Researcher: The target is the bifunctional chorismate mutase/prephenate dehydratase from Hathewaya, possibly just one domain of it: MEDIKNIRREIDNIDKELVRIFEERLNLSLKVMEYKKERSLPILDKNREEQVIKQAKENLNNIKYEEYLEDFFTKLMEISKKVQYHVGYKE

The starting design is a 90-residue minibinder: SLRLKDMSDAQLEQHGKNFIELPVGLHDSATSSKEKRKLEKTAESFIKRYRAVVAKRSGDPDAIARLKQVVADQEAALAEKEAERKAAEQ

Predicted complex (target, then binder):
Amino acid sequence: MEDIKNIRREIDNIDKELVRIFEERLNLSLKVMEYKKERSLPILDKNREEQVIKQAKENLNNIKYEEYLEDFFTKLMEISKKVQYHVGYKE
Amino acid sequence: SLRLKDMSDAQLEQHGKNFIELPVGLHDSATSSKEKRKLEKTAESFIKRYRAVVAKRSGDPDAIARLKQVVADQEAALAEKEAERKAAEQ
């Protein structure tokens, strides 16, 4: 019996949720940009980025994933900045 | 969404500075010339629009001078990053 087909189906289901949440997070990133535009605030916030990683680590149950979680959120924030820059500037 | 022409002098100044700091950081992190060129093209488009809005501003001459300096800083940052990319491609 092929356990791999069942495992892949479970991954596919998880990926659907990841895409949904990814889109939601990007939309919120654009809202943050609009807020900062309206309030004359700097767009980059290193302290906030450090807090995001810290909170992600606190939510993590399996510590062996910690380094990979940090890589993931670092990339996710970089992607968010690219969207703010390339998509958000059109306003 | 707040448009450049509708911004106060303070909003326009900070927004313009944000569009120096953000693309510079992304350009420094980018690992491909294609990504760097895309960042530069977005910068060119934004600077063109931003400069046009600043050119039409009237009122507080000190605020206008600061806005013109932001434009100069934007153009200098773009030119510097383009030169760095082209030198690395050699």
């Amino acid at each position: 019996m092929e356990d791999i087909k069942n495992i892949r189906r479970e991954i596919d289901n998880i990926d659907k949720e990841l895409v949904r949440i990814f889109e939601e997070r990007l939309n919120l990133s654009l809202k943050v940009m609009e807020y900062k535009k309206e309030r004359s605030l700097p767009i980059l916030d290193k302290n906030r980025e450090e807090q995001v990683i810290k909170q992600a680590k606190e939510n993590l149950n399996n510590i062996k994933y910690e380094e990979y979680l940090e890589d993931f959120f670092t990339k996710l924030m970089e992607i968010s900045k690219k969207v703010q820059y390339h998509v958000g500037y059109k306003e | 969404s707040l448009r450049l022409k509708d911004m106060s002098d303070a909003q326009l100044e900070q927004h313009g500075k944000n569009f120096i700091e953000l693309p510079v950081g992304l350009h420094d992190s980018a690992t491909s010339s294609k990504e760097k060129r895309k960042l530069e093209k977005t910068a060119e488009s934004f600077i063109k629009r931003y400069r046009a809005v600043v050119a039409k501003r009237s009122g507080d001459p000190d605020a206008i001078a600061r806005l013109k300096q932001v434009v100069a800083d934007q153009e200098a940052a773009l030119a510097e990053k383009e030169a760095e990319r082209k030198a690395a491609e050699q």

What does the site look like?

Modeller: On the target, one helix presents M33, E34, K37 and E38, a loop runs from S40 to L44, and another helix presents K81, K82, Y85, H86 and Y89. The binder meets them with its N-terminal loop and first two helices. All structures and binding outcomes here are computed, not measured.

Researcher: What happens with K38E in the binder?

Modeller: That candidate scores far below the parent, here the starting design. K38, in helix 2, lies against the target's H86, and with glutamate the model cannot place the binder confidently. Lysine's long chain or positive charge may matter.

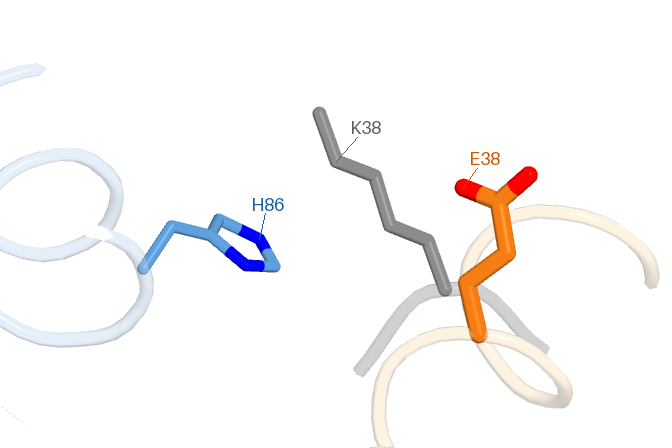
K38E beside the target's H86, with the old side chain gray, the new one orange and target residues blue. Throughout, dashed lines are the polar contacts of just the one model drawn; some don't hold up in repeat predictions, and the text doesn't count them.

Researcher: And H15F?

Modeller: It is much less likely to bind, by the model. H15, in helix 1, rests on the target's K37. Phenylalanine keeps a ring but is larger and nonpolar. No reliable complex emerges, so the cause is unclear.

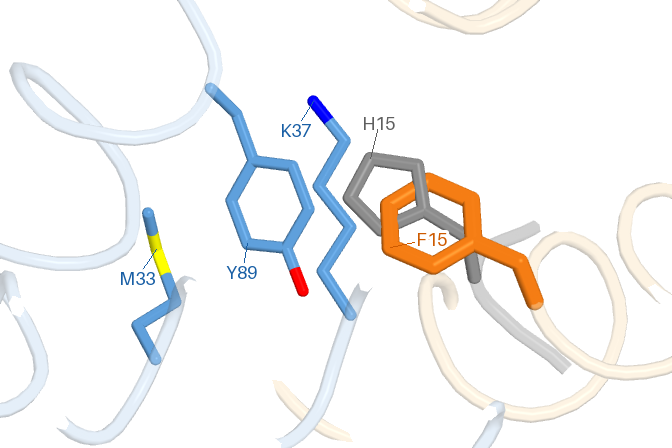
H15F with the target's M33, K37 and Y89.

Researcher: What about L22N with R49V?

Modeller: The pair is expected to hurt badly. L22, in helix 1, nestles among the target's I43, K81 and Y85, while R49, in helix 2, touches Y89. The edits make one position polar and shorten the other. The binder's placement becomes uncertain, and neither edit can be singled out.

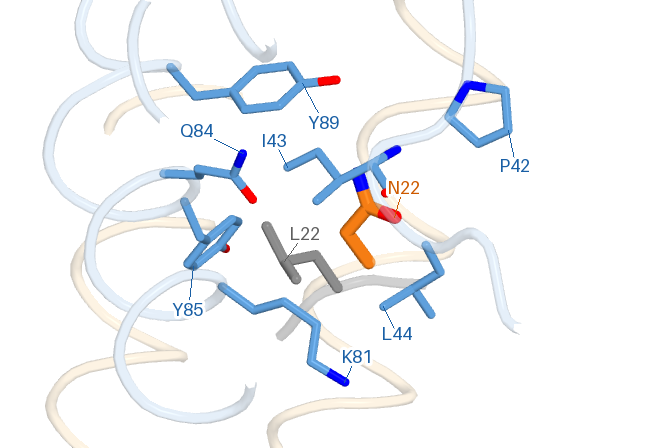
L22N with nearby target residues, including I43, K81 and Y85.

Researcher: How does F46Y fare?

Modeller: It is predicted to weaken binding sharply. F46, in helix 2, sits against the target's Y89. Tyrosine adds only a hydroxyl, yet no dependable arrangement remains, which suggests little tolerance for change here.

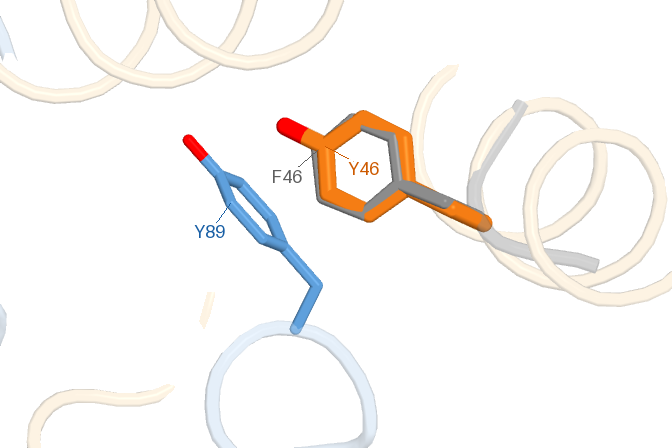
F46Y beside the target's Y89.

Researcher: And R3K with Q11S?

Modeller: Together they score far below the parent, with no clear binding position. R3, in the opening loop, only grazes the target's E91. Q11, in helix 1, hydrogen-bonds to the backbone of the target's E38. Serine may be too short for that, though the edits are not separated.

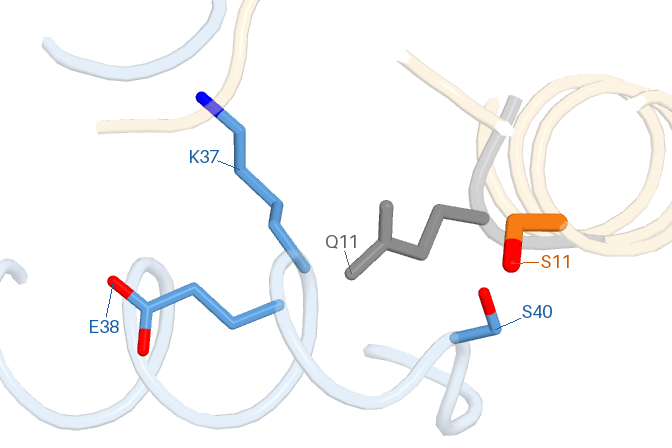
Q11S with the target's K37, E38 and S40.

Researcher: What does L39T do?

Modeller: It is expected to hurt greatly. L39, in helix 2, covers the target's Y85 and H86, with a backbone hydrogen bond to Y85. Smaller, more polar threonine probably covers those rings poorly, but the resulting complex is too uncertain to tell.

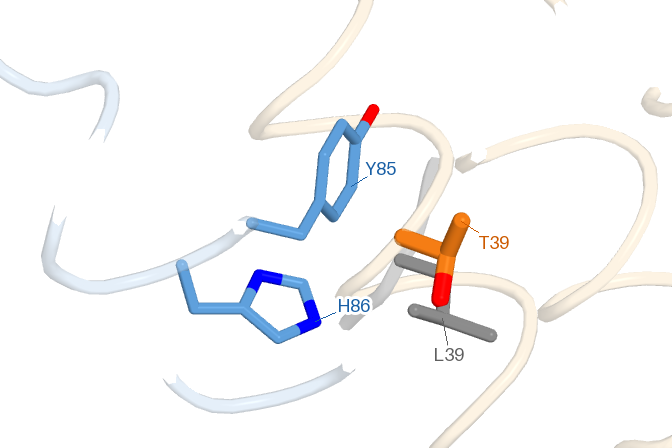
L39T with the target's Y85 and H86.

Researcher: How about L22V?

Modeller: By the model, this candidate is far less likely to bind, and it has no trustworthy placement. Valine is hydrophobic too, but shorter, so leucine's reach toward the target's I43, K81 and Y85 may count.

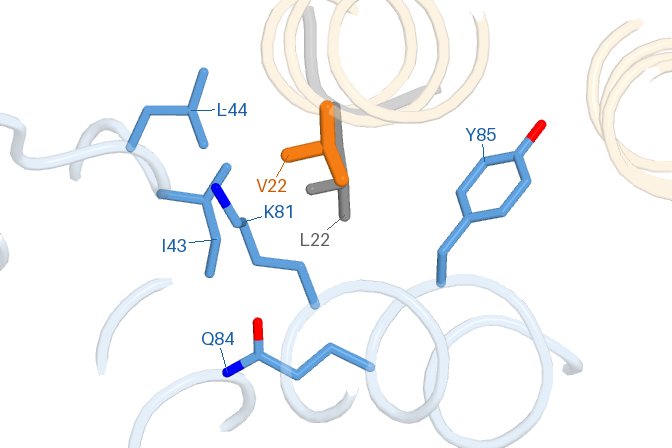
L22V with nearby target residues, including I43, K81 and Y85.

Researcher: And L39M?

Modeller: It scores far below the parent, and the model settles on no convincing complex. Methionine is nonpolar and similar in size, so the fit against the target's Y85 and H86 seems to depend on shape as well.

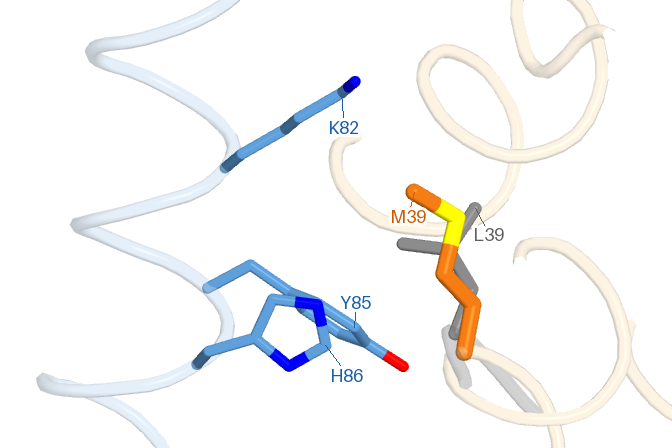
L39M with the target's K82, Y85 and H86.

Researcher: What comes of L22D?

Modeller: Binding is predicted to weaken greatly, and the arrangement is unreliable. Aspartate could in principle pair with the target's K81, but it removes nonpolar surface beside I43 and Y85, which plausibly matters more.

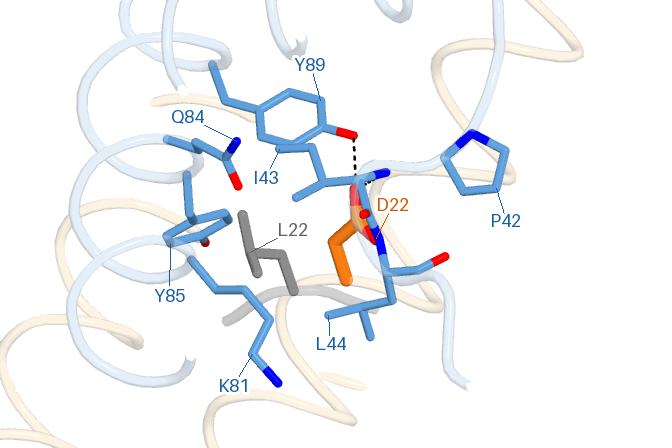
L22D with nearby target residues, including I43, K81 and Y85.

Researcher: And S1P with L39F?

Modeller: That pair scores below the parent. S1 hydrogen-bonds to the target's E34 and K37, whereas proline, lacking a hydroxyl, just brushes E34. F39 keeps leucine's contacts and adds the target's K82. Elsewhere, binder H15 gains Y89, but L22 loses I43 and R49 loses Y89. Either edit could be responsible.

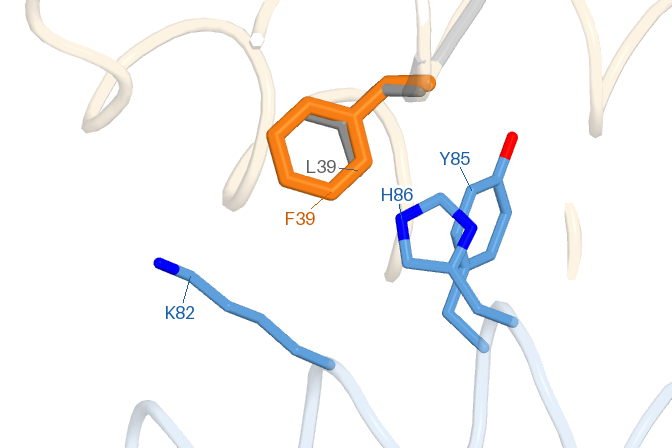
L39F with the target's K82, Y85 and H86.

Researcher: What about H15S with F46R?

Modeller: They are expected to hurt severely. The binder gives up two rings, one against the target's K37 and one against Y89, for a small polar group and a charged chain. Lost packing is a plausible cause, but there is no reliable structure to check.

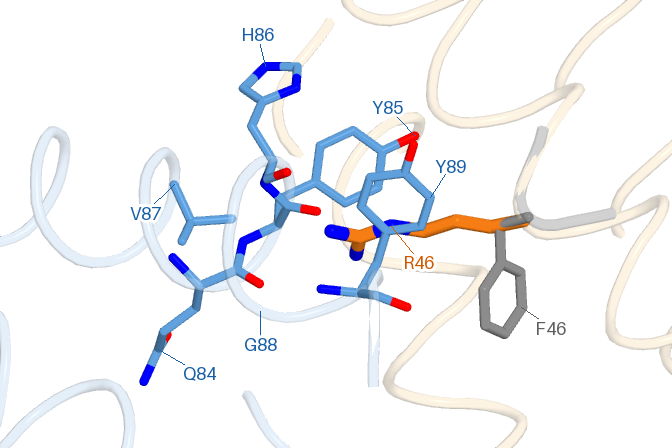
F46R laid onto the parent's pose, with target residues including Y85, H86 and Y89.

Researcher: How does L26R do?

Modeller: It is far less likely to bind, by the model, with no confident placement. L26, in helix 1, lies against the target's K81, K82 and Y85. Leucine suits the lysines' hydrocarbon stems, whereas arginine may be repelled by their charged tips.

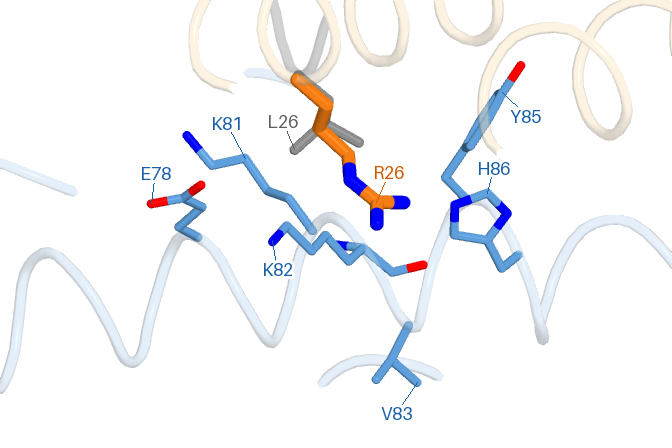
L26R laid onto the parent's pose, with target residues including K81, K82 and Y85.

Researcher: And S1H with K38Q?

Modeller: This candidate scores far below the parent, which is still the starting design. It replaces the serine bonded to the target's E34 and K37 and removes the charge beside H86. The complex is too doubtful to apportion blame.

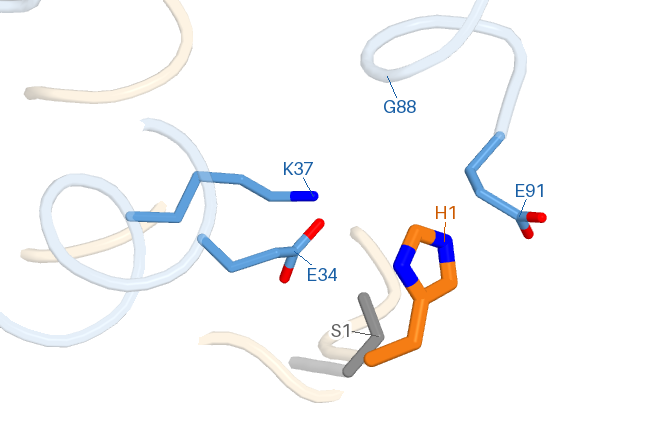
S1H with the target's E34, K37, G88 and E91.

Researcher: What happens with H15F and F19M?

Modeller: The pair is predicted to strengthen binding and becomes the new parent. F15 keeps the target's K37 and adds M33, a natural nonpolar partner. M19, also in helix 1, touches Y85 and Y89 as phenylalanine did. Binder L2 gains a backbone hydrogen bond to E34, while S1 loses its bond to K37 and L39 its bond to Y85.

H15F alone scores far below the start, so context matters. Flexible methionine may make room for the new ring one turn away, but there is no candidate with F19M alone.

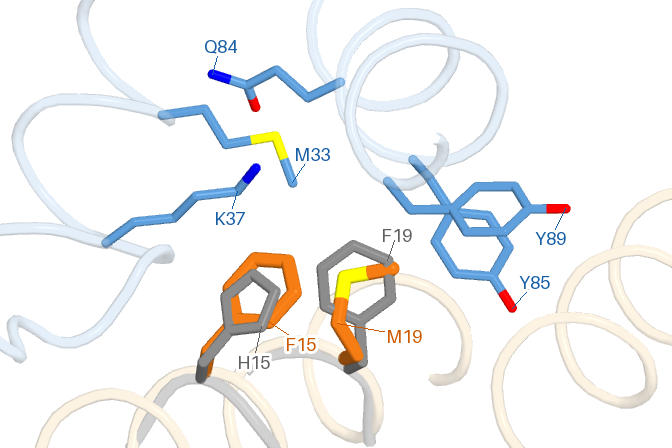
H15F and F19M with the target's M33, K37, Q84, Y85 and Y89.

Researcher: And L22D on this parent?

Modeller: It is expected to hurt badly here too. Leucine contacts the target's I43, K81, Q84 and Y85. Aspartate keeps only I43 of these, touches P42, and hydrogen-bonds to Y89 and the backbone of I43 and L44. Binder Q11 also loses its bond to the target's E38. The new polar contacts apparently cannot replace leucine's packing.

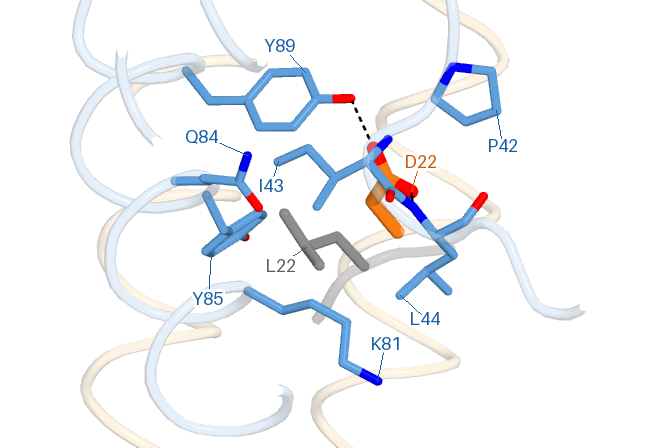
L22D with the target's P42, I43, L44, K81, Q84, Y85 and Y89.

Researcher: What does P23F do?

Modeller: It makes the design more likely to bind, by the model, and is carried forward. Both residues touch the target's Y85, but phenylalanine offers a broader aromatic surface, and removing proline may steady helix 1. Binder S1 regains its bond to K37, Q11 packs against E38, and the F15 backbone bonds to Y89. The bonds from binder L2 to E34 and S45 to Y89 disappear.

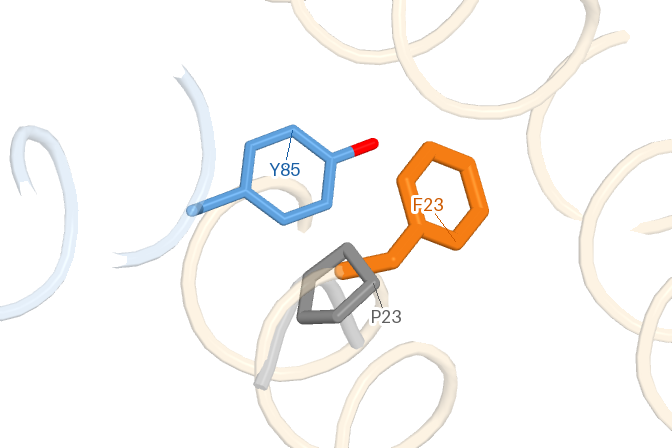
P23F beside the target's Y85.

Researcher: How about M19L?

Modeller: It scores about level with the parent, so M19 stays. Leucine keeps the packing on the target's Y85 and Y89 and the backbone hydrogen bond to Y89. Either medium-sized nonpolar side chain seems to serve.

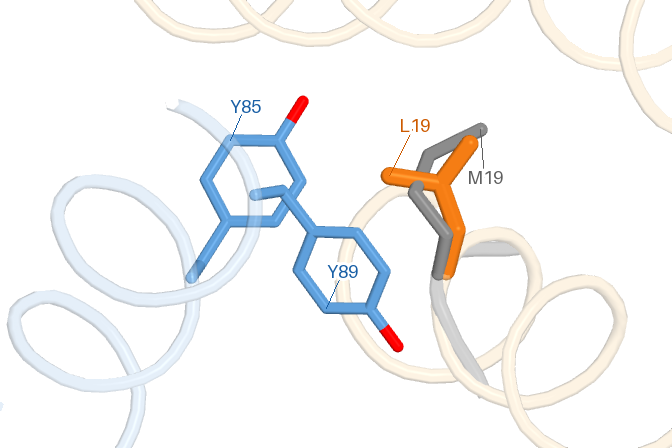
M19L with the target's Y85 and Y89.

Researcher: And L26F with F46M?

Modeller: They are predicted to weaken binding greatly, so the parent stands. F26 keeps the target's K81, K82 and Y85, and M46 keeps Y89 and adds Y85. However, the backbones of binder F15 and M19 lose their bonds to Y89, and S1 loses K37. The interface may have shifted, through either edit or both.

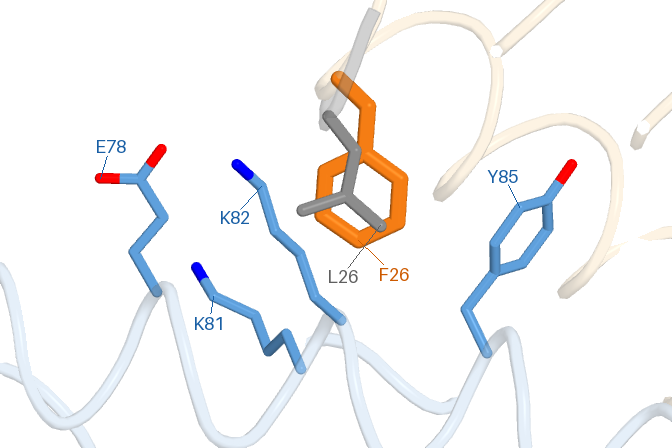
L26F with the target's E78, K81, K82 and Y85.

Researcher: Which design is best overall?

Modeller: The one carrying H15F, F19M and P23F, which scores far above the start and has a confidently predicted interface: SLRLKDMSDAQLEQFGKNMIELFVGLHDSATSSKEKRKLEKTAESFIKRYRAVVAKRSGDPDAIARLKQVVADQEAALAEKEAERKAAEQ

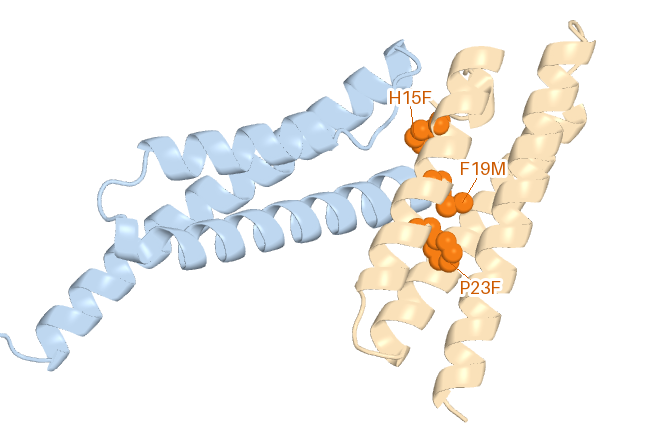
The final complex, with the target pale blue, the binder pale orange and side chains that differ from the start as orange spheres.

Researcher: What does this target want from a binder?

Modeller: The predictions favor nonpolar cover for the target's Y85 and Y89. On the binder, that means leucine at 22, 26 and 39, phenylalanine at 23 and 46, and methionine or leucine at 19. Phenylalanine at 15 reaches the target's M33 and K37, but is favored only alongside the change at 19.

Around this core, the best design keeps polar contacts: binder S1 with the target's E34 and K37, Q11 and N18 with the backbone from E38 to I43, E35 with K82, and K38 and T42 with H86. Most of these are never changed alone, so their individual worth is uncertain.

The predictions disfavor shortening or charging position 22, arginine at 26, glutamate at 38, and phenylalanine at both 15 and 19. Even mild edits such as L39M and F46Y are expected to hurt, so shape appears to matter as much as chemical class.